User: What surface does this minibinder cover on its target, the methicillin resistance regulatory protein MecI from Planctomycetota?

Target: MAVEQLSRREREIVDILYAKEEATAAEVRLAMSGDPSDATVRTLLRILGEKGLVKFKRQGRHYRYRPVQPKKRAAKQAFRHVLNVFFGGSVEAALASHLSDPKTQLDQDELNRLRELISEAERGETT

Starting binder: SPKEAVSSFLNSLLKLQKAYEKANNAPLFSRKPTEDDMFEGFMDGMKDPEFREGARKYIDKAEKQ

Model: Its three helices cover a largely hydrophobic, helical surface that includes target F79, V82, L95, L114 and I118, bordered by charged side chains. All structures and binding effects described here come from computation, not measurement.

User: The first candidate changes the binder with F29L and A55V. What happens?

Model: Binder F29, in the loop after helix 1, lies against target R73, A75, Q77, A78 and H81, while A55 in helix 3 grazes target V91, L95 and I118. The pair is predicted to be helpful, and this becomes the working design. L29 settles against target A74 and A78, and V55 against target L95 and I118. Valine may fill hydrophobic space that alanine leaves open, though either change could be responsible.

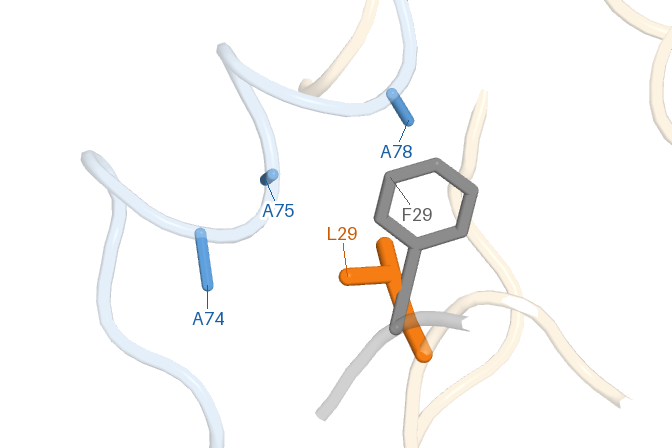
F29L beside target A74, A75 and A78, with the old side chain gray, the new one orange and target residues blue. These views use one predicted model apiece and draw its polar contacts as dashes; some don't hold up in repeat predictions, and the text doesn't count them.

User: What about Q17I with V55M?

Model: Binder Q17, in helix 1, hydrogen-bonds to target H81 and touches V82; binder V55 meets target L95 and I118. The changes are predicted to be harmless but bring no gain, so the working design stays. I17 keeps target V82 without the hydrogen bond, and M55 additionally reaches target V91. Gain and loss may cancel.

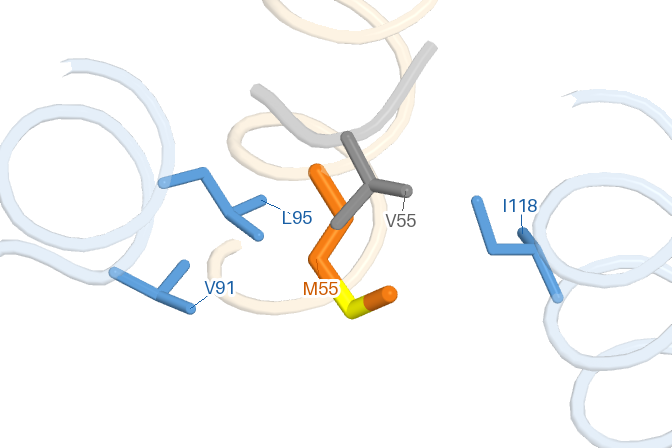
V55M with target V91, L95 and I118.

User: And F9M with L28R?

Model: Binder F9, in helix 1, rests on target A94, L95 and H98, and loop residue L28 on target H81. This candidate is predicted to be harmful and is dropped. M9 loses target A94, while R28 leaves target H81 and only brushes R11. Reduced packing, or placing one arginine near another, could explain it.

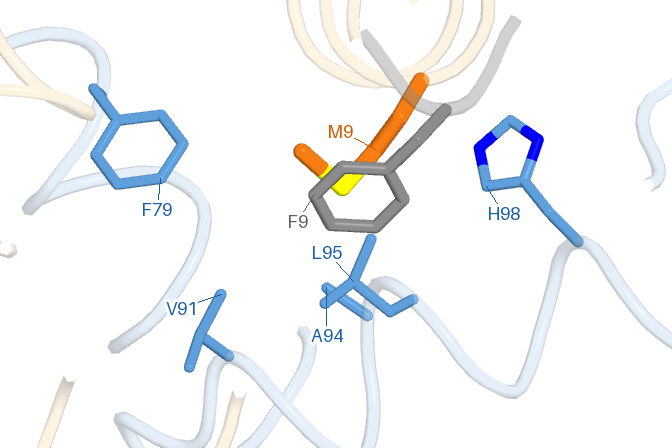
F9M among target F79, V91, A94, L95 and H98.

User: How do P2A and L10Y fare?

Model: In binder helix 1, P2 touches target L117 and L10 touches target F79. The prediction is that the pair is very harmful. A2 just grazes target R113, Y10 finds no lasting partner, and binder Q17 loses its hydrogen bond. Tyrosine may fit poorly where leucine sits, or proline may help position the start of the helix.

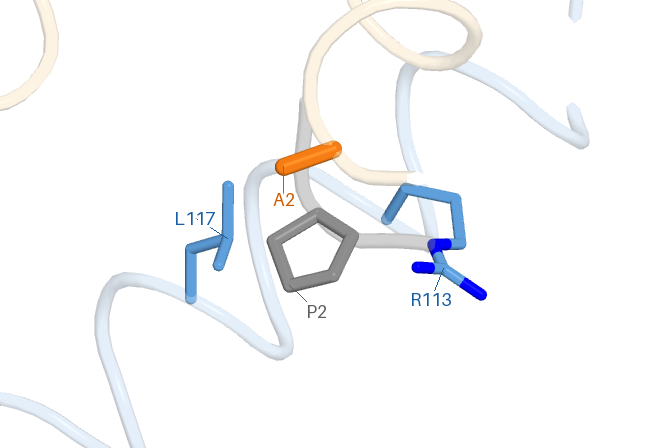
P2A near target R113 and L117.

User: What do E40Q and F42V do?

Model: Both lie in binder helix 2, where E40 has no consistent contact and F42 leans on target F79. Together they are predicted to be strongly harmful. Q40 skims target K72, and V42 no longer holds onto the target. Valine is probably too short to replace the ring, although its effect isn't isolated.

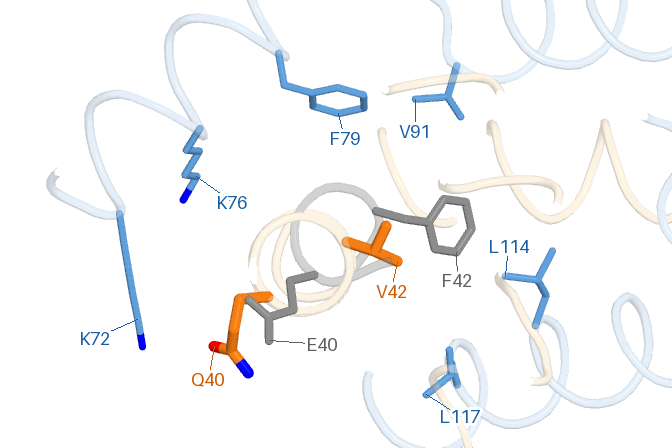
F42V and E40Q with target K72, K76, F79 and L114.

User: Suppose the changes are E40D and R56V?

Model: Binder E40 lacks a steady partner, while R56 in helix 3 lies on target I118 and forms a salt bridge with E122. These changes come out as harmless in the prediction, without improving the working design. D40 lightly meets target K72, A75 and K76. V56 keeps target I118 but gives up the salt bridge, suggesting that this charge pair is dispensable.

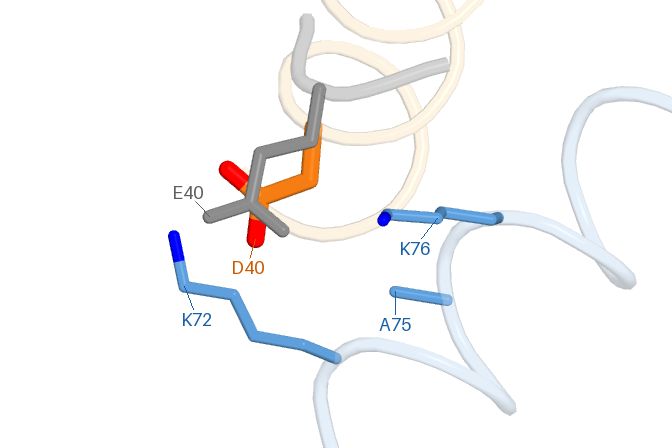
E40D beside target K72, A75 and K76.

User: How about M38F and I59V?

Model: Binder M38, in helix 2, contacts target A78 and F79; I59, in helix 3, contacts target L111, L114 and R115. The predicted effect is neutral, and the candidate is set aside. F38 adds target V82 and V59 keeps the same neighbours, but binder L10 loses target F79, and binder Q17 and Y20 lose contacts with target H81. These shifts may offset each other.

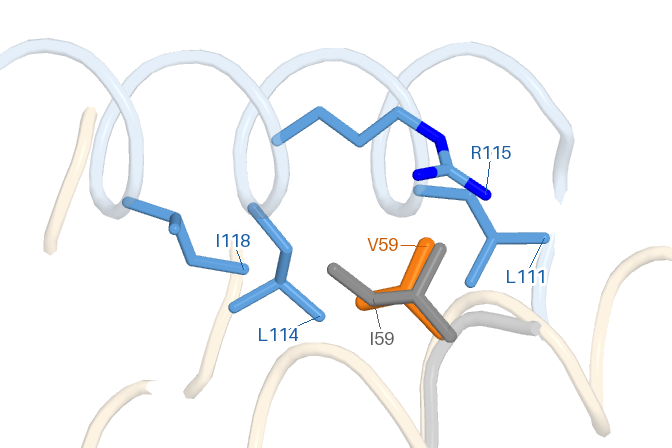
I59V among target L111, L114, R115 and I118.

User: What comes of P33A with F42Y?

Model: Binder loop residue P33 sits against target A78, and F42 against target F79. The pair is predicted to be harmless, leaving the working design as it is. A33 loses its contact, while Y42 still meets target F79. Tyrosine presumably preserves the aromatic packing.

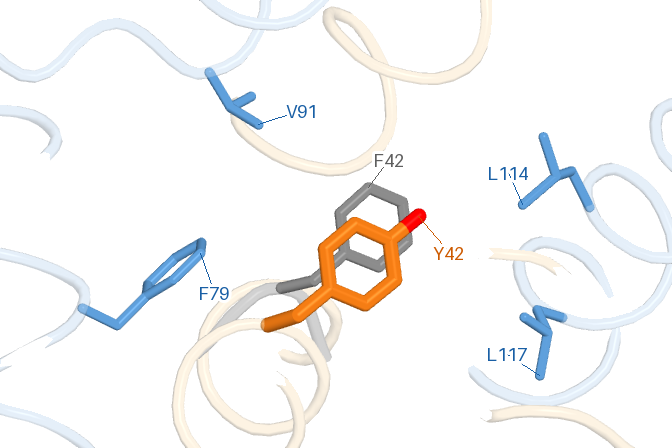
F42Y with target F79, V91, L114 and L117.

User: And F42Y with R52E?

Model: Binder F42 touches target F79. R52, in helix 3, lies along target I118 and E122 and forms a salt bridge with E125. This combination is predicted to be severely harmful. The binder cannot be placed reliably, so its new contacts are unknown. Since F42Y is tolerated alongside P33A, suspicion falls on R52E, which would bring a negative charge toward target glutamates.

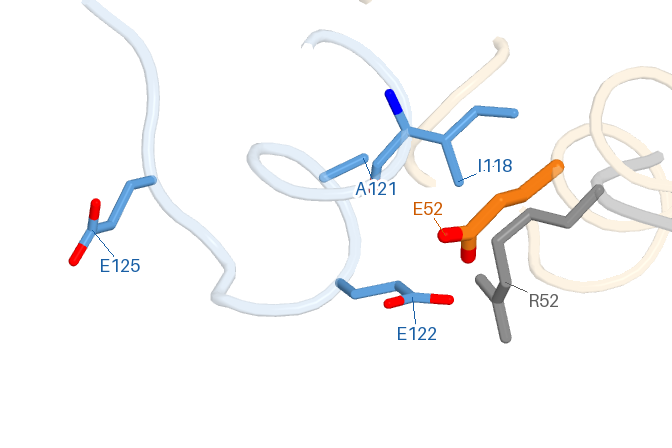
R52E near target I118, A121, E122 and E125.

User: What happens with K57H and Y58M?

Model: In binder helix 3, K57 touches target E92, and Y58 touches target L95, L99 and L114. The changes are expected to be harmless, with no advantage to carry forward. H57 retains target E92, and M58 meets target E92, L95, A96 and L99. A flexible hydrophobic chain seems able to stand in for this ring.

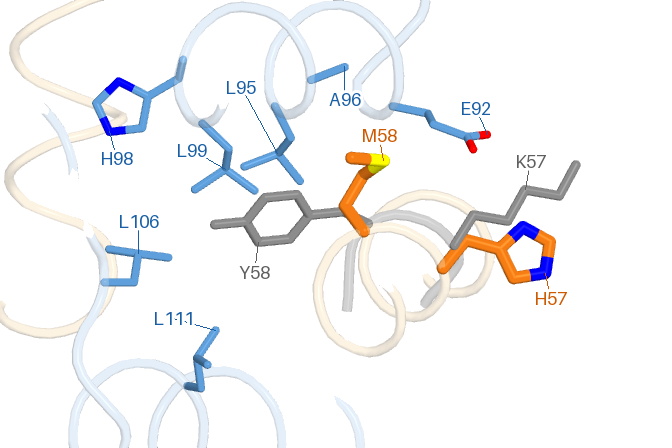
Y58M and K57H beside target E92, L95, A96 and L99.

User: What if M38F comes with K61A?

Model: Binder M38 rests on target A78 and F79, while K61 in helix 3 only skims target L99. Predicted to be helpful, this candidate becomes the working design. F38 extends to target V82, A61 remains marginal, and binder K57 gains a salt bridge with target E92. The ring may fill the patch better, but M38F brings no gain alongside I59V, so the accompanying change appears to matter.

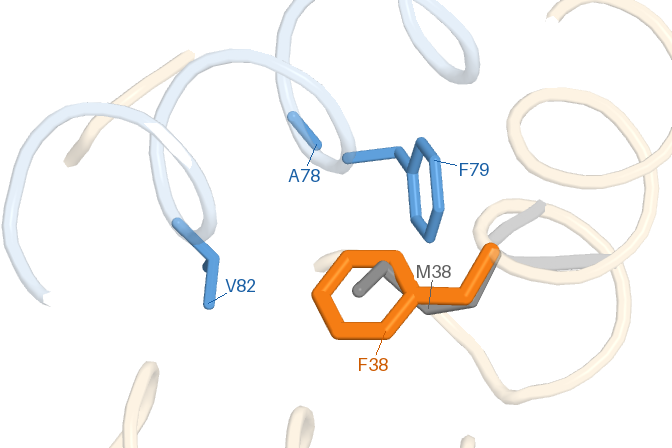
M38F with target A78, F79 and V82.

User: How do P27F and E40I compare with that?

Model: Binder loop residue P27 has no regular contact, and E40 brushes target K72 and A75. The pair is predicted to be helpful, and both join the working design. F27 lies against target L6, R8 and R11, and I40 against target A75 and K76. Either may contribute: rings can stack on arginine, and isoleucine can cover the hydrocarbon part of lysine.

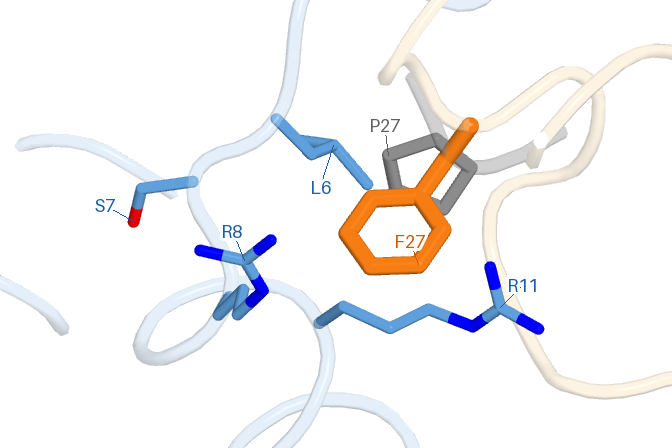
P27F beside target L6, S7, R8 and R11.

User: What about Y20F with F42A?

Model: Binder Y20, in helix 1, meets target F86, and F42 now touches target F79 and L114. The modelled effect is very harmful, with no trustworthy arrangement of the complex. Removing the ring at binder position 42 seems a likelier cause than losing tyrosine's hydroxyl, but there are no contacts to confirm that.

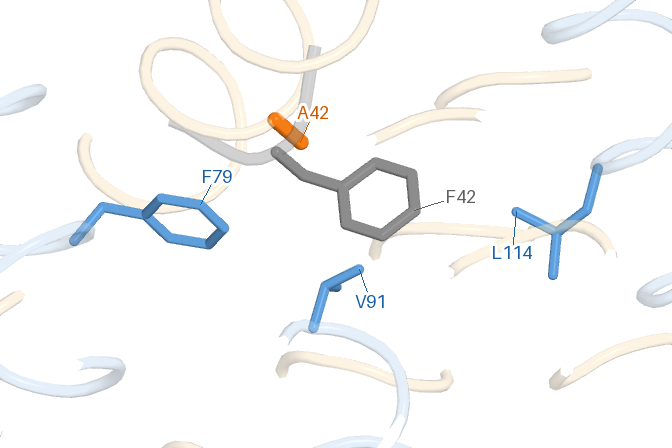
F42A with target F79, V91 and L114.

User: And F9I with S30V?

Model: Binder F9 contacts target V91, A94, L95 and H98; loop residue S30 contacts target L53. This pair is predicted to be harmless, and the working design stands. I9 keeps target L95 and H98, while V30 makes only glancing contacts. Methionine at binder position 9 keeps those same partners, so losing the ring may not by itself explain the F9M and L28R result.

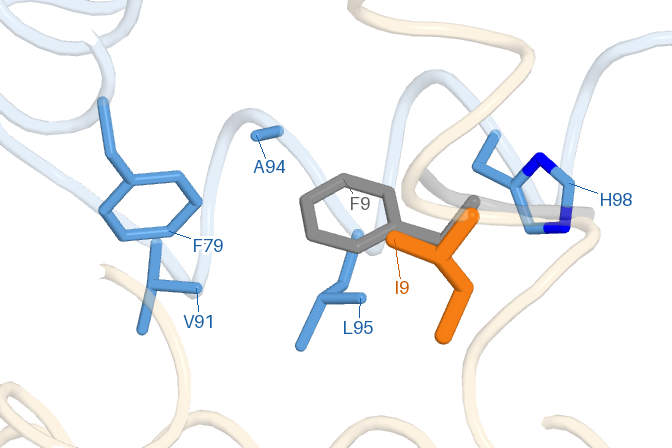
F9I among target F79, V91, A94, L95 and H98.

User: What do P2S and I40E do?

Model: Binder P2 rests on target L117, and I40 on target A75 and K76. The candidate is predicted to be strongly harmful. S2 still reaches target L117, but E40 only grazes target K72 and K76. Lost hydrophobic packing is a plausible cause, though both candidates that replace P2 fare badly, so proline may matter too.

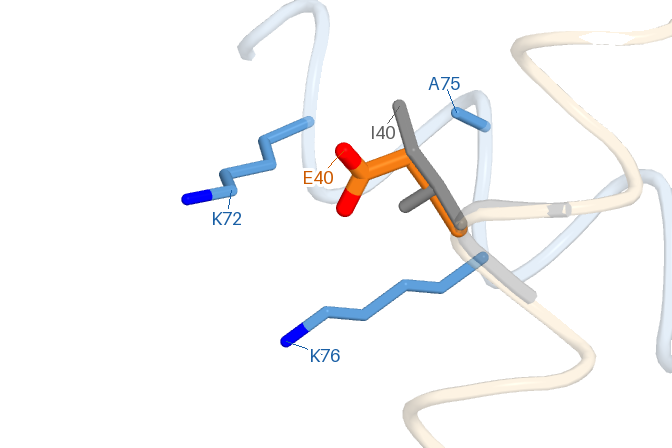
I40E near target K72, A75 and K76.

User: How does A5R with F42E fare?

Model: Binder A5, in helix 1, sits against target R113 and L114, and F42 against target F79 and L114. The changes are predicted to be severely harmful, leaving the binder's placement uncertain. Glutamate would put a charge in a hydrophobic patch, and arginine could crowd or repel target R113. Either might be responsible.

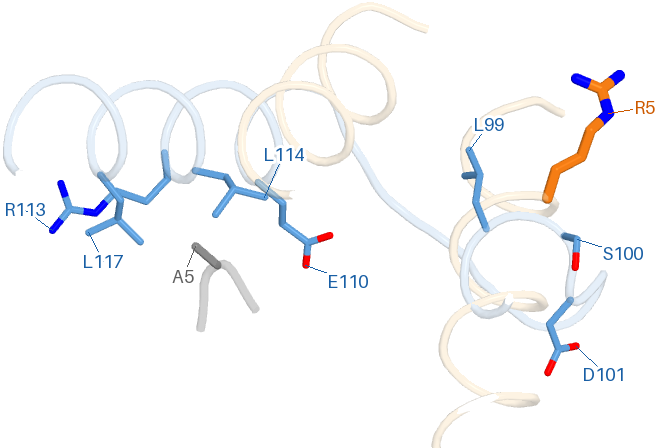
A5R with target E110, R113, L114 and L117.

User: Which design comes out best, and what does this target want from a binder?

Model: The working design carrying P27F, F29L, M38F, E40I, A55V and K61A is predicted to be far better than the start, and its interface is modelled with confidence.

Final binder: SPKEAVSSFLNSLLKLQKAYEKANNAFLLSRKPTEDDFFIGFMDGMKDPEFREGVRKYIDAAEKQ

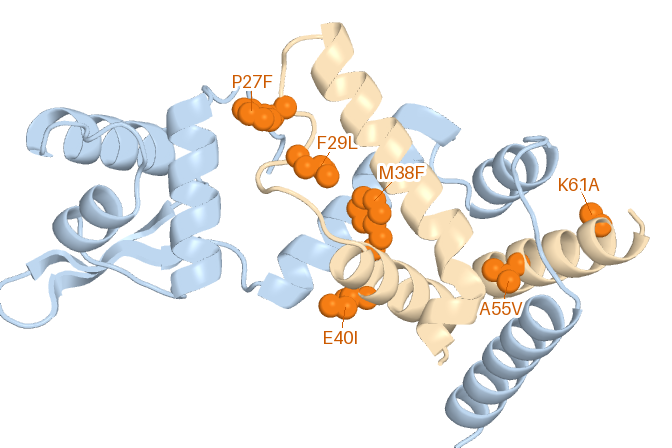
The final complex, with the target pale blue, the binder pale orange and side chains that differ from the start as orange spheres.

The predictions favor broad hydrophobic coverage. That means an aromatic residue at binder position 42 against target F79, phenylalanine at 38 reaching target V82, and valine or methionine at 55 against target L95 and I118. Binder positions 9 and 58 also cover target L95, and appear to accept isoleucine and methionine respectively.

Around that core, they favor phenylalanine at binder position 27 beside target R8 and R11, leucine at 29 on target A78, isoleucine at 40 on target A75 and K76, and arginine at 52 facing target E122 and E125. The salt bridge from binder R56 seems less important.

They argue against small or charged residues at binder position 42 and an acidic one at 52. Replacing binder P2, returning I40 to glutamate, or introducing A5R, L10Y or L28R also calls for caution. Because the changes come in pairs, each single-position preference remains an inference.